# Mutating an antibody Fv against a Desulfobulbaceae RNA-binding protein

The target, an RNA-binding protein from Desulfobulbaceae bacterium A2: MCQIRVVLEEDGKQTTVMEQVTGLEVARDGVRLSTFFEAPLILPAVRISRIDFLAGTVVLTGEHADATTS

The starting antibody Fv, with its heavy and light variable domains: VH: EVQLQESGPSLVKPSQTLSLTCSVTGVSITSKFLNWIRKFPGNKFEYMGYIFTKRLKYYNPSLKSRISFTRDTSKNQFYLKLNSVTTEDTATYYCAIGTLSIWGAGTTVTVSS VL: DVVMTQSPVSLPVSLGDQASISCRSSQSLLDGLGNNNLHWFLQKPGQSPKLLIYKASDRASGVPDRFSGSGSGTDFTFKISRVEAEDLGVYFCFQLYELPVTFGGGTKLEIK

The predicted pose of the binder on its target:
């Protein structure tokens, strides 16, 4: 019924990471996301920026420098 | 139907840079985790890392700074570069999306003089 | 890195036999959401790897119910209730609890 969506926000723009998320665990170095229908996803180097409960949206941001960006 | 296909050279000389392409059909790569994995002789798999966006990438520390990933959403392709290869980089290279749910068939790369 | 130990290395069977494969991890794969982050795939010669089981016991879409997985924490088992010819190939476990993803050494299911 309710659909929780997790997005990554970079420079004011949002990219959907995962839809129909059933759980989120904050780990020491990132975030783990689960759904009913797939293996859980581990995202290093992000943090929760904000949660909009009315929209059912969790917004993630990177933890700073993109040392691996080409 | 989602399909992934690896392409690139089958033979690379030591010290050169290995460049591979993964071409994706059936789904847009824009919001997908785009993974590279390799299999050495003897059925030993090694996860190389992923790219999600230009700024959100993961590289296996075992490969240090030798690898880089990029993508081109207009071509629906993503790319691997592995610098300074040695014979120990001889492997079959696979691309995969998401949480390793869909893989390509792999491309075999031999590093030899 | 999480070390994955898979046994046996080779599993000769007759068609119609049950098959059982073990996978053990160097640390618990059970997360705070209650999921075991241990997954299984099959690779047949010349083919793409095919995901069979995720979260230790959930079958991927289109996977027959003769394939099953069980276990928790560090000890996991994959079973085929009645082996068919199309099931032959090499089975691998892998963990996606922490990066880098790590894999078992594989179990070759073959006709004896």
């Amino acid at each position: 019924m309710c659909q929780i969506r997790v997005v990554l926000e970079e420079d004011g723009k949002q990219t959907t990471v995962m839809e129909q998320v059933t759980g989120l665990e904050v780990a020491r170095d990132g975030v783990r996301l689960s759904t009913f229908f797939e293996a859980p996803l581990i995202l290093p180097a992000v943090r929760i920026s904000r949660i909009d409960f009315l929209a059912g949206t969790v917004v993630l941001t990177g933890e700073h420098a993109d040392a691996t960006t080409s | 139907e989602v399909q992934l296909q690896e392409s690139g050279p089958s033979l690379v000389k030591p010290s050169q840079t290995l460049s591979l392409t993964c071409s994706v059909t059936g789904v847009s790569i824009t919001s997908k985790f785009l993974n590279w994995i390799r299999k050495f002789p003897g059925n030993k798999f090694e996860y190389m890392g992923y790219i999600f966006t230009k700024r959100l990438k993961y590289y296996n520390p075992s490969l240090k700074s030798r690898i880089s990933f990029t993508r081109d959403t207009s071509k629906n392709q993503f790319y691997l570069k592995l610098n300074s290869v040695t014979t120990e980089d001889t492997a079959t290279y696979y691309c995969a999306i998401g949480t390793l749910s869909i893989w390509g068939a792999g491309t075999t790369v031999t590093v030899s003089s | 890195d999480v070390v994955m130990t898979q046994s046996p290395v080779s599993l000769p069977v007759s068609l119609g036999d049950q098959a059982s494969i073990s996978c053990r991890s160097s640390q618990s794969l059970l997360d705070g959401l209650g999921n075991n982050n241990l997954h299984w795939f099959l690779q047949k010669p010349g083919q793409s790897p095919k995901l069979l089981i995720y979260k230790a016991s959930d079958r991927a879409s289109g996977v027959p119910d003769r394939f099953s997985g069980s276990g928790s924490g560090t000890d996991f088992t994959f079973k085929i209730s009645r082996v068919e010819a199309e099931d032959l190939g090499v089975y691998f476990c892998f963990q996606l609890y922490e990066l880098p993803v790590t894999f078992g050494g594989g179990t070759k299911l073959e006709i004896k």

The site consisted mostly of strands and loops. The heavy chain faced hydrophobic target residues, including L8, V17, L41, L43 and V46, with acidic E10 and D11 at the edge. The light chain covered target G23 to E25, R32, the loop from T35 to P40, and I42. Both chains reached target P44.

All structures and binding effects described here were computed, not measured. Residues are numbered sequentially along each chain, without a standard antibody scheme. Each design was compared with the reference, meaning the best design up to that point.

## Heavy Y50W

Heavy Y50, in CDR-H2, rested against target P44 in the starting design. Replacing it with tryptophan was predicted to improve binding.

W50 kept the P44 contact and also reached target L43. Aromatic rings pair well with proline, and the broader indole probably covered more of this hydrophobic patch. This design became the reference.

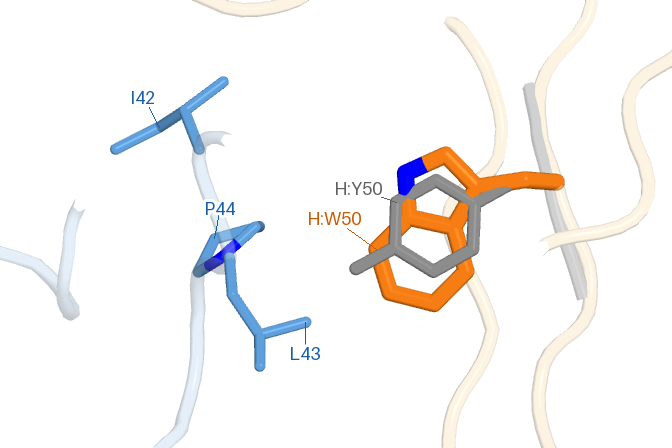
Heavy Y50W beside target I42, L43 and P44, with the old side chain in gray, the new one in orange and target residues in blue. In every panel, a dashed line is a polar contact in that particular model; only those that persist from model to model count as bonds in the text.

## Light L33N

In CDR-L1, light L33 lay across target G23, L24 and E25. An asparagine here left predicted binding essentially unchanged.

N33 retained only the contact with G23. Asparagine is polar but resembles leucine in length and branching, which may have let it fill much the same space. The reference kept its leucine.

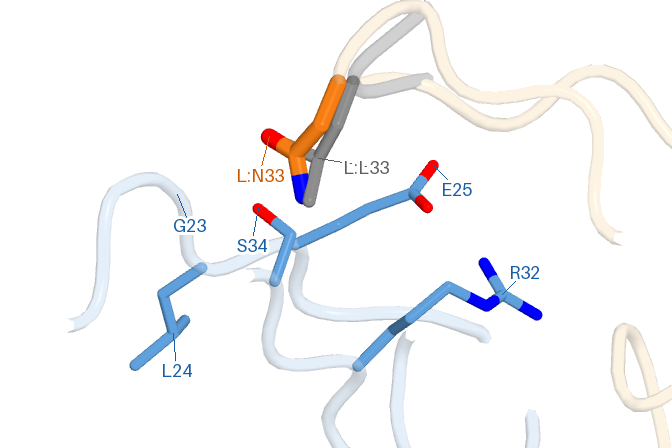
Light L33N with target G23, L24, E25, R32 and S34.

## Heavy T30S

Heavy T30, in CDR-H1, only grazed target T15. The change to serine, which removes a methyl group, had no appreciable effect on predicted binding.

S30 was just as loosely associated with T15. The methyl group apparently contributed little at the rim of the interface, and the mutation was not carried forward.

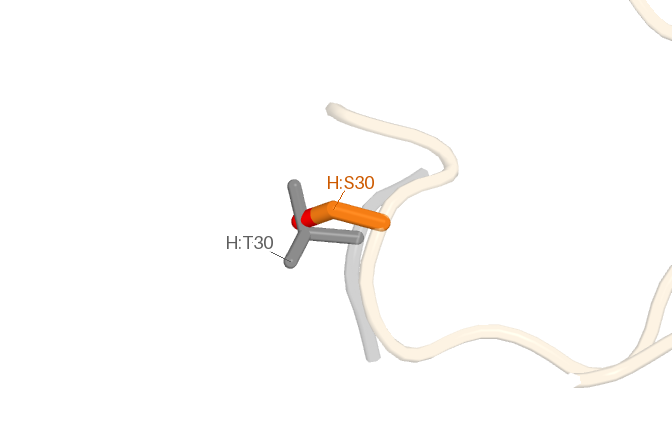
Heavy T30S, with no target residue near enough to be drawn.

## Light L33V

Valine was next substituted for light L33, the leucine covering target G23 to E25. The mutation was predicted to diminish binding.

V33 lost G23 and L24 and merely brushed target E25 and S34. Valine is hydrophobic, but it is shorter and branches next to the backbone, so it probably could not reach the same surface. Given that asparagine was tolerated, shape seemed to matter more here than hydrophobicity. The leucine stayed.

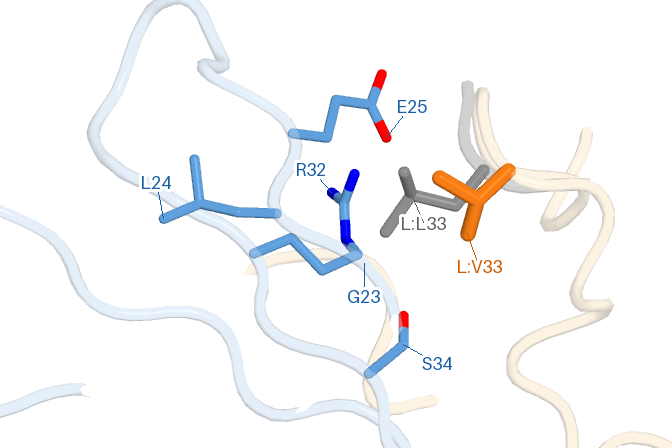
Light L33V shown against target G23, L24, E25, R32 and S34.

## Light L33R

Arginine put a long, positively charged side chain in place of light L33, whose contacts included acidic target E25. This design was predicted to destabilize the complex.

R33 touched target G23 and formed hydrogen bonds to S34 and the backbone of T22. It made no salt bridge with E25, however, and lost the packing against both L24 and E25. The new bonds may not have repaid the cost of ordering a flexible side chain and stripping water from its charge. The mutation was dropped.

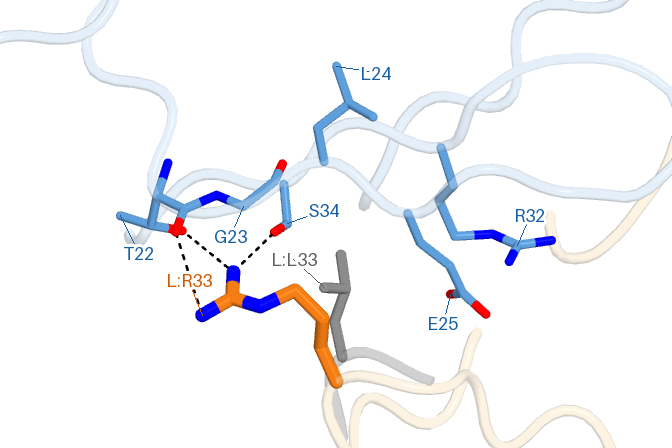
Light L33R among target T22, G23, L24, E25, R32 and S34.

## Heavy S31E

Heavy S31, in CDR-H1, skimmed the target strand containing T15, T16 and V17. Glutamate at this position was predicted to boost binding.

E31 settled against T15 and T16 and made a hydrogen bond to the T16 backbone. Its extra length likely turned a marginal contact into a useful one, since a carboxylate can accept a bond from an exposed backbone NH. Elsewhere, light E98 now lay near the like-charged target D29, without cancelling the gain. Heavy Y50W/S31E became the reference.

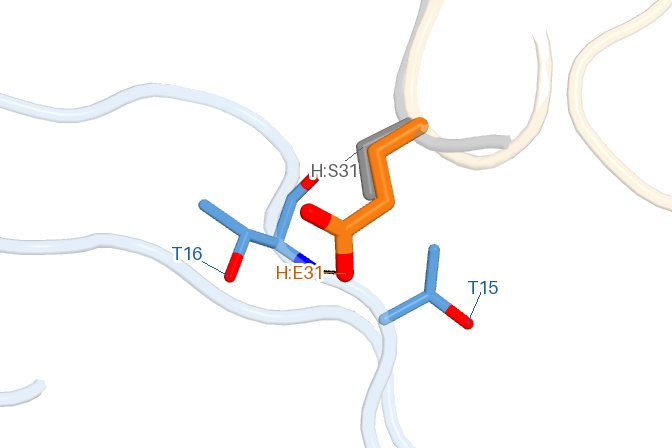
Heavy S31E next to target T15 and T16.

## Light L33N with heavy Y50W/S31E

Asparagine again replaced light L33, which still spanned target G23 to E25, this time in the updated reference. Predicted binding was neither improved nor impaired.

As before, N33 contacted only G23. The agreement suggested that the heavy-chain mutation at position 31 had little influence on this part of the light chain. L33 was retained.

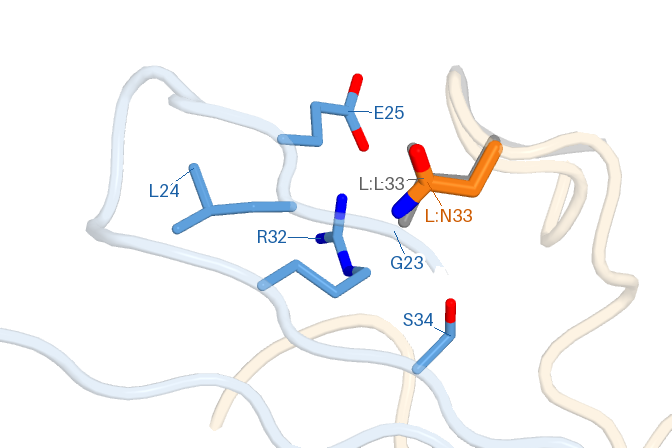
Light L33N in the updated reference, with target G23, L24, E25, R32 and S34.

## Light Y54G

Light Y54, a framework residue, lay along target F37, E38 and A39 and hydrogen-bonded to the backbone of F36 and F37. Mutating it to glycine was predicted to impair binding severely.

G54 had no lasting contact with the target. The tyrosine probably anchored this loop, with its ring supplying a packing surface and its hydroxyl engaging the backbone. Glycine removed both and may also have loosened the local structure, so their separate contributions could not be told apart. Y54 was kept, a reminder that framework residues can be central to an interface.

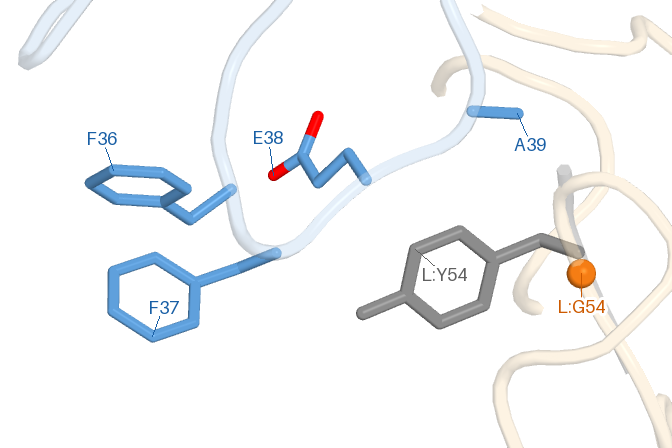
Light Y54G alongside target F36, F37, E38 and A39.

## Heavy L56R

Heavy L56, in CDR-H2, made hydrophobic contacts with target L8 and V46. With arginine in its place, the predicted stability of the complex stayed about the same.

R56 still touched L8, formed a salt bridge with target E10 and hydrogen-bonded to the backbone of P44 and A45. The V46 contact disappeared, though, and heavy T53 lost its hydrogen bond and packing with E10. Light E98 also moved away from target D29. Arginine seemed to have traded existing interactions for others of similar worth, and it was not adopted.

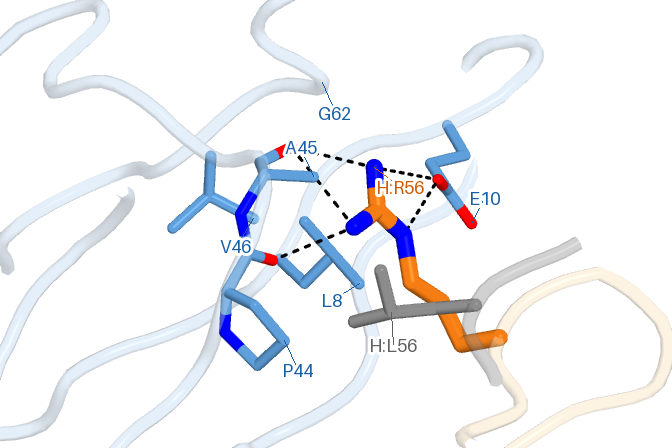
Heavy L56R with target L8, E10, P44, A45, V46 and G62.

## Light L99F

Light L99, in CDR-L3, sat against target I42 and P44. Exchanging it for phenylalanine was predicted to impair binding.

F99 touched the same residues, and heavy L56 gained a contact with target L43, so the contacts did not explain the decline. The rigid ring may have fitted less comfortably than leucine while adding no polar interaction. The reference was unchanged.

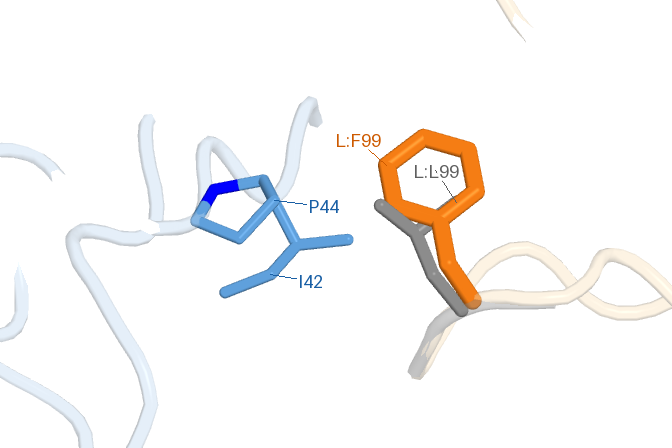
Light L99F facing target I42 and P44.

## Heavy T99L

In the short CDR-H3, heavy T99 contacted target A39 and L41. Leucine, which is larger and fully nonpolar, was predicted to destabilize the complex.

Heavy L99 had the same partners, while light E98 no longer approached target D29. Neither observation accounted for the loss. One possibility was that the space suited a compact side chain and leucine crowded it. Threonine remained.

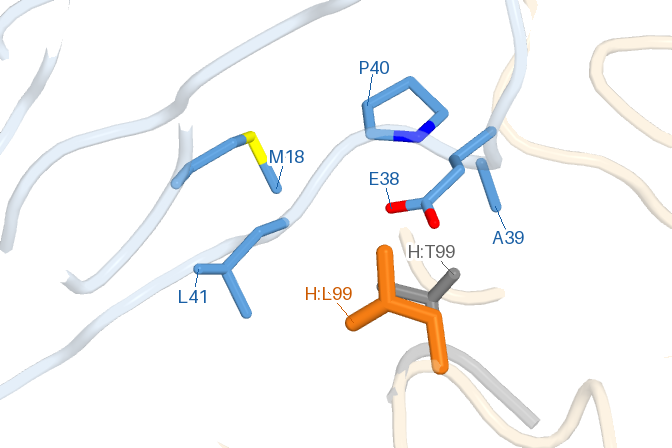
Heavy T99L near target M18, E38, A39, P40 and L41.

## Heavy Y59F

Heavy Y59 belonged to CDR-H2 but had no persistent contact with the target. Removing its hydroxyl by mutation to phenylalanine made no real difference to predicted binding.

F59 did not engage the target either, so there was presumably little to gain or lose. The reference kept the tyrosine.

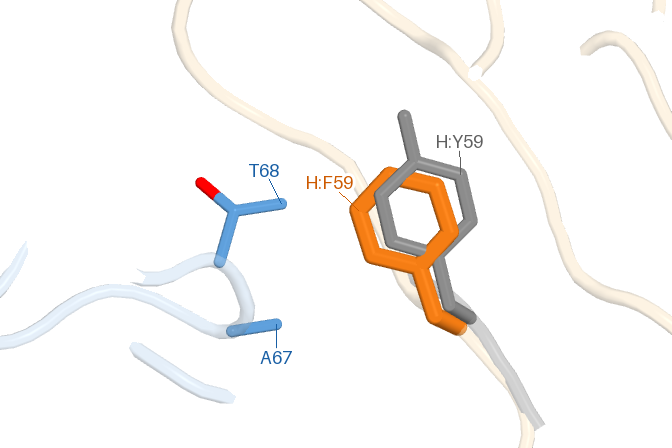
Heavy Y59F with target A67 and T68.

## Light L99Y

Tyrosine was then placed at light L99, the leucine contacting target I42 and P44. The design was predicted to bind about as well as the reference.

Y99 preserved those contacts and added a hydrogen bond to the I42 backbone. Because tyrosine differs from phenylalanine only by its hydroxyl, that bond plausibly offset the cost of fitting a ring here. With no net gain, L99 stayed.

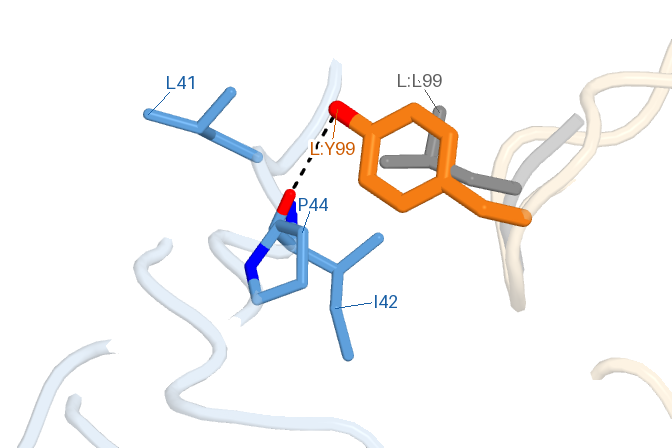
Light L99Y beside target L41, I42 and P44.

## Light L33S

Serine, a small polar residue, replaced light L33 over target G23, L24 and E25. The prediction was that this would diminish binding.

S33 made only glancing contact with target G23, E25 and S34. Like valine, it was probably too short. Taken together, the variants suggested a preference for the intermediate length and shape shared by leucine and asparagine. Serine was not carried forward.

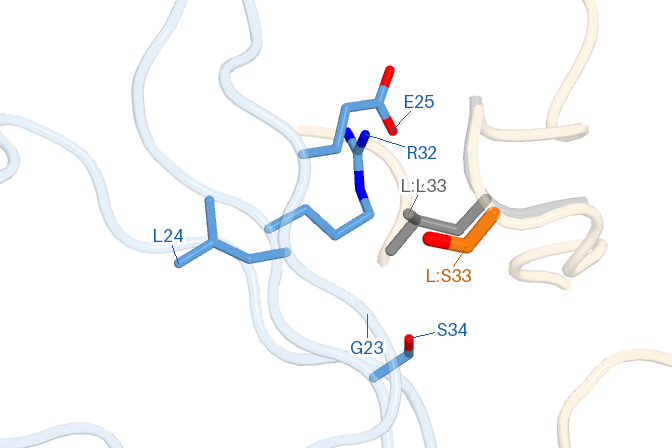
Light L33S with target G23, L24, E25, R32 and S34.

## Heavy L56Y

Heavy L56, which contacted target L8 and V46, was mutated to tyrosine. This substitution was predicted to stabilize the complex.

Y56 kept both hydrophobic contacts and added a hydrogen bond to the backbone of target P44. Nearby, heavy T53 gained a contact with target T15, while heavy W50 lost its contact with L43. Light E98 was also no longer close to target D29.

Arginine had reached the P44 backbone too, so that bond alone was unlikely to explain the result. Tyrosine's probable advantage was that it added the bond without giving up V46 or separating heavy T53 from target E10. Heavy Y50W/S31E/L56Y became the reference.

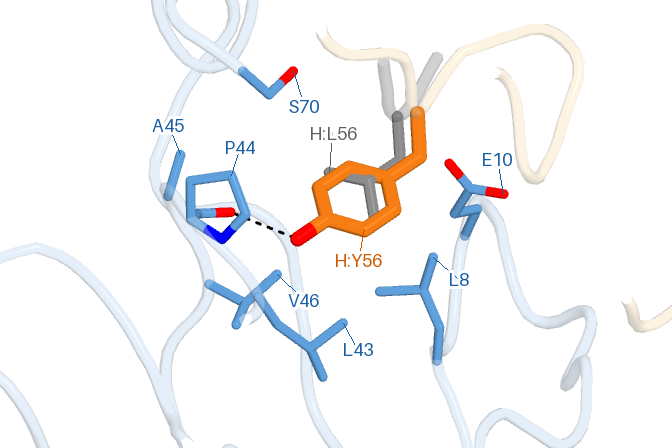
Heavy L56Y among target L8, E10, L43, P44, A45, V46 and S70.

## Light N35L

Light N35, in CDR-L1, leaned against target P40. Changing it to leucine had a negligible effect on predicted binding.

L35 made the same contact. As at light position 33, these similarly shaped residues appeared interchangeable, and extra hydrophobicity brought no evident benefit. N35 was retained.

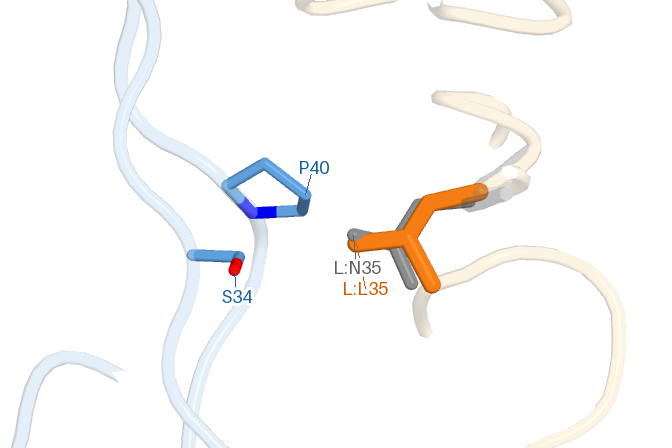
Light N35L next to target S34 and P40.

## The final design

The best design carried heavy Y50W/S31E/L56Y and the original light chain: VH: EVQLQESGPSLVKPSQTLSLTCSVTGVSITEKFLNWIRKFPGNKFEYMGWIFTKRYKYYNPSLKSRISFTRDTSKNQFYLKLNSVTTEDTATYYCAIGTLSIWGAGTTVTVSS VL: DVVMTQSPVSLPVSLGDQASISCRSSQSLLDGLGNNNLHWFLQKPGQSPKLLIYKASDRASGVPDRFSGSGSGTDFTFKISRVEAEDLGVYFCFQLYELPVTFGGGTKLEIK

It was predicted to bind far better than the starting Fv, and its interface was modelled with confidence.

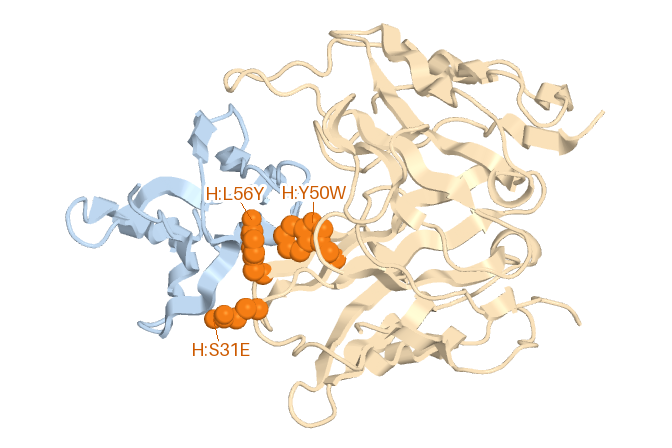
The whole final complex, with the target in pale blue, the Fv in pale orange and the side chains that differ from the start as orange spheres.

## What this target wants from a binder

On the heavy chain, the predictions favored large aromatics over the target's hydrophobic surface: W50 on P44, and Y56 on L8 and V46 with a hydrogen bond to the P44 backbone. At heavy position 31, they favored glutamate, long enough to reach the target T16 backbone. Heavy F33 and F52 supplied further hydrophobic contacts, while T53 and R55 engaged target E10 and D11, although none of these was mutated.

On the light chain, the predictions strongly favored keeping Y54 against the target loop from F36 to A39. Light positions 33 and 35 accepted leucine or asparagine, and light position 99 accepted leucine or tyrosine. Compact threonine was preferred at heavy position 99.

The changes to avoid, according to the predictions, were removing the light Y54 side chain, putting a shorter residue or arginine at light position 33, and introducing phenylalanine at light position 99 or leucine at heavy position 99. Conservative mutations at the periphery changed little. Overall, the predictions favored side chains that extended their reach while preserving close packing, and a new hydrogen bond or salt bridge was not enough by itself.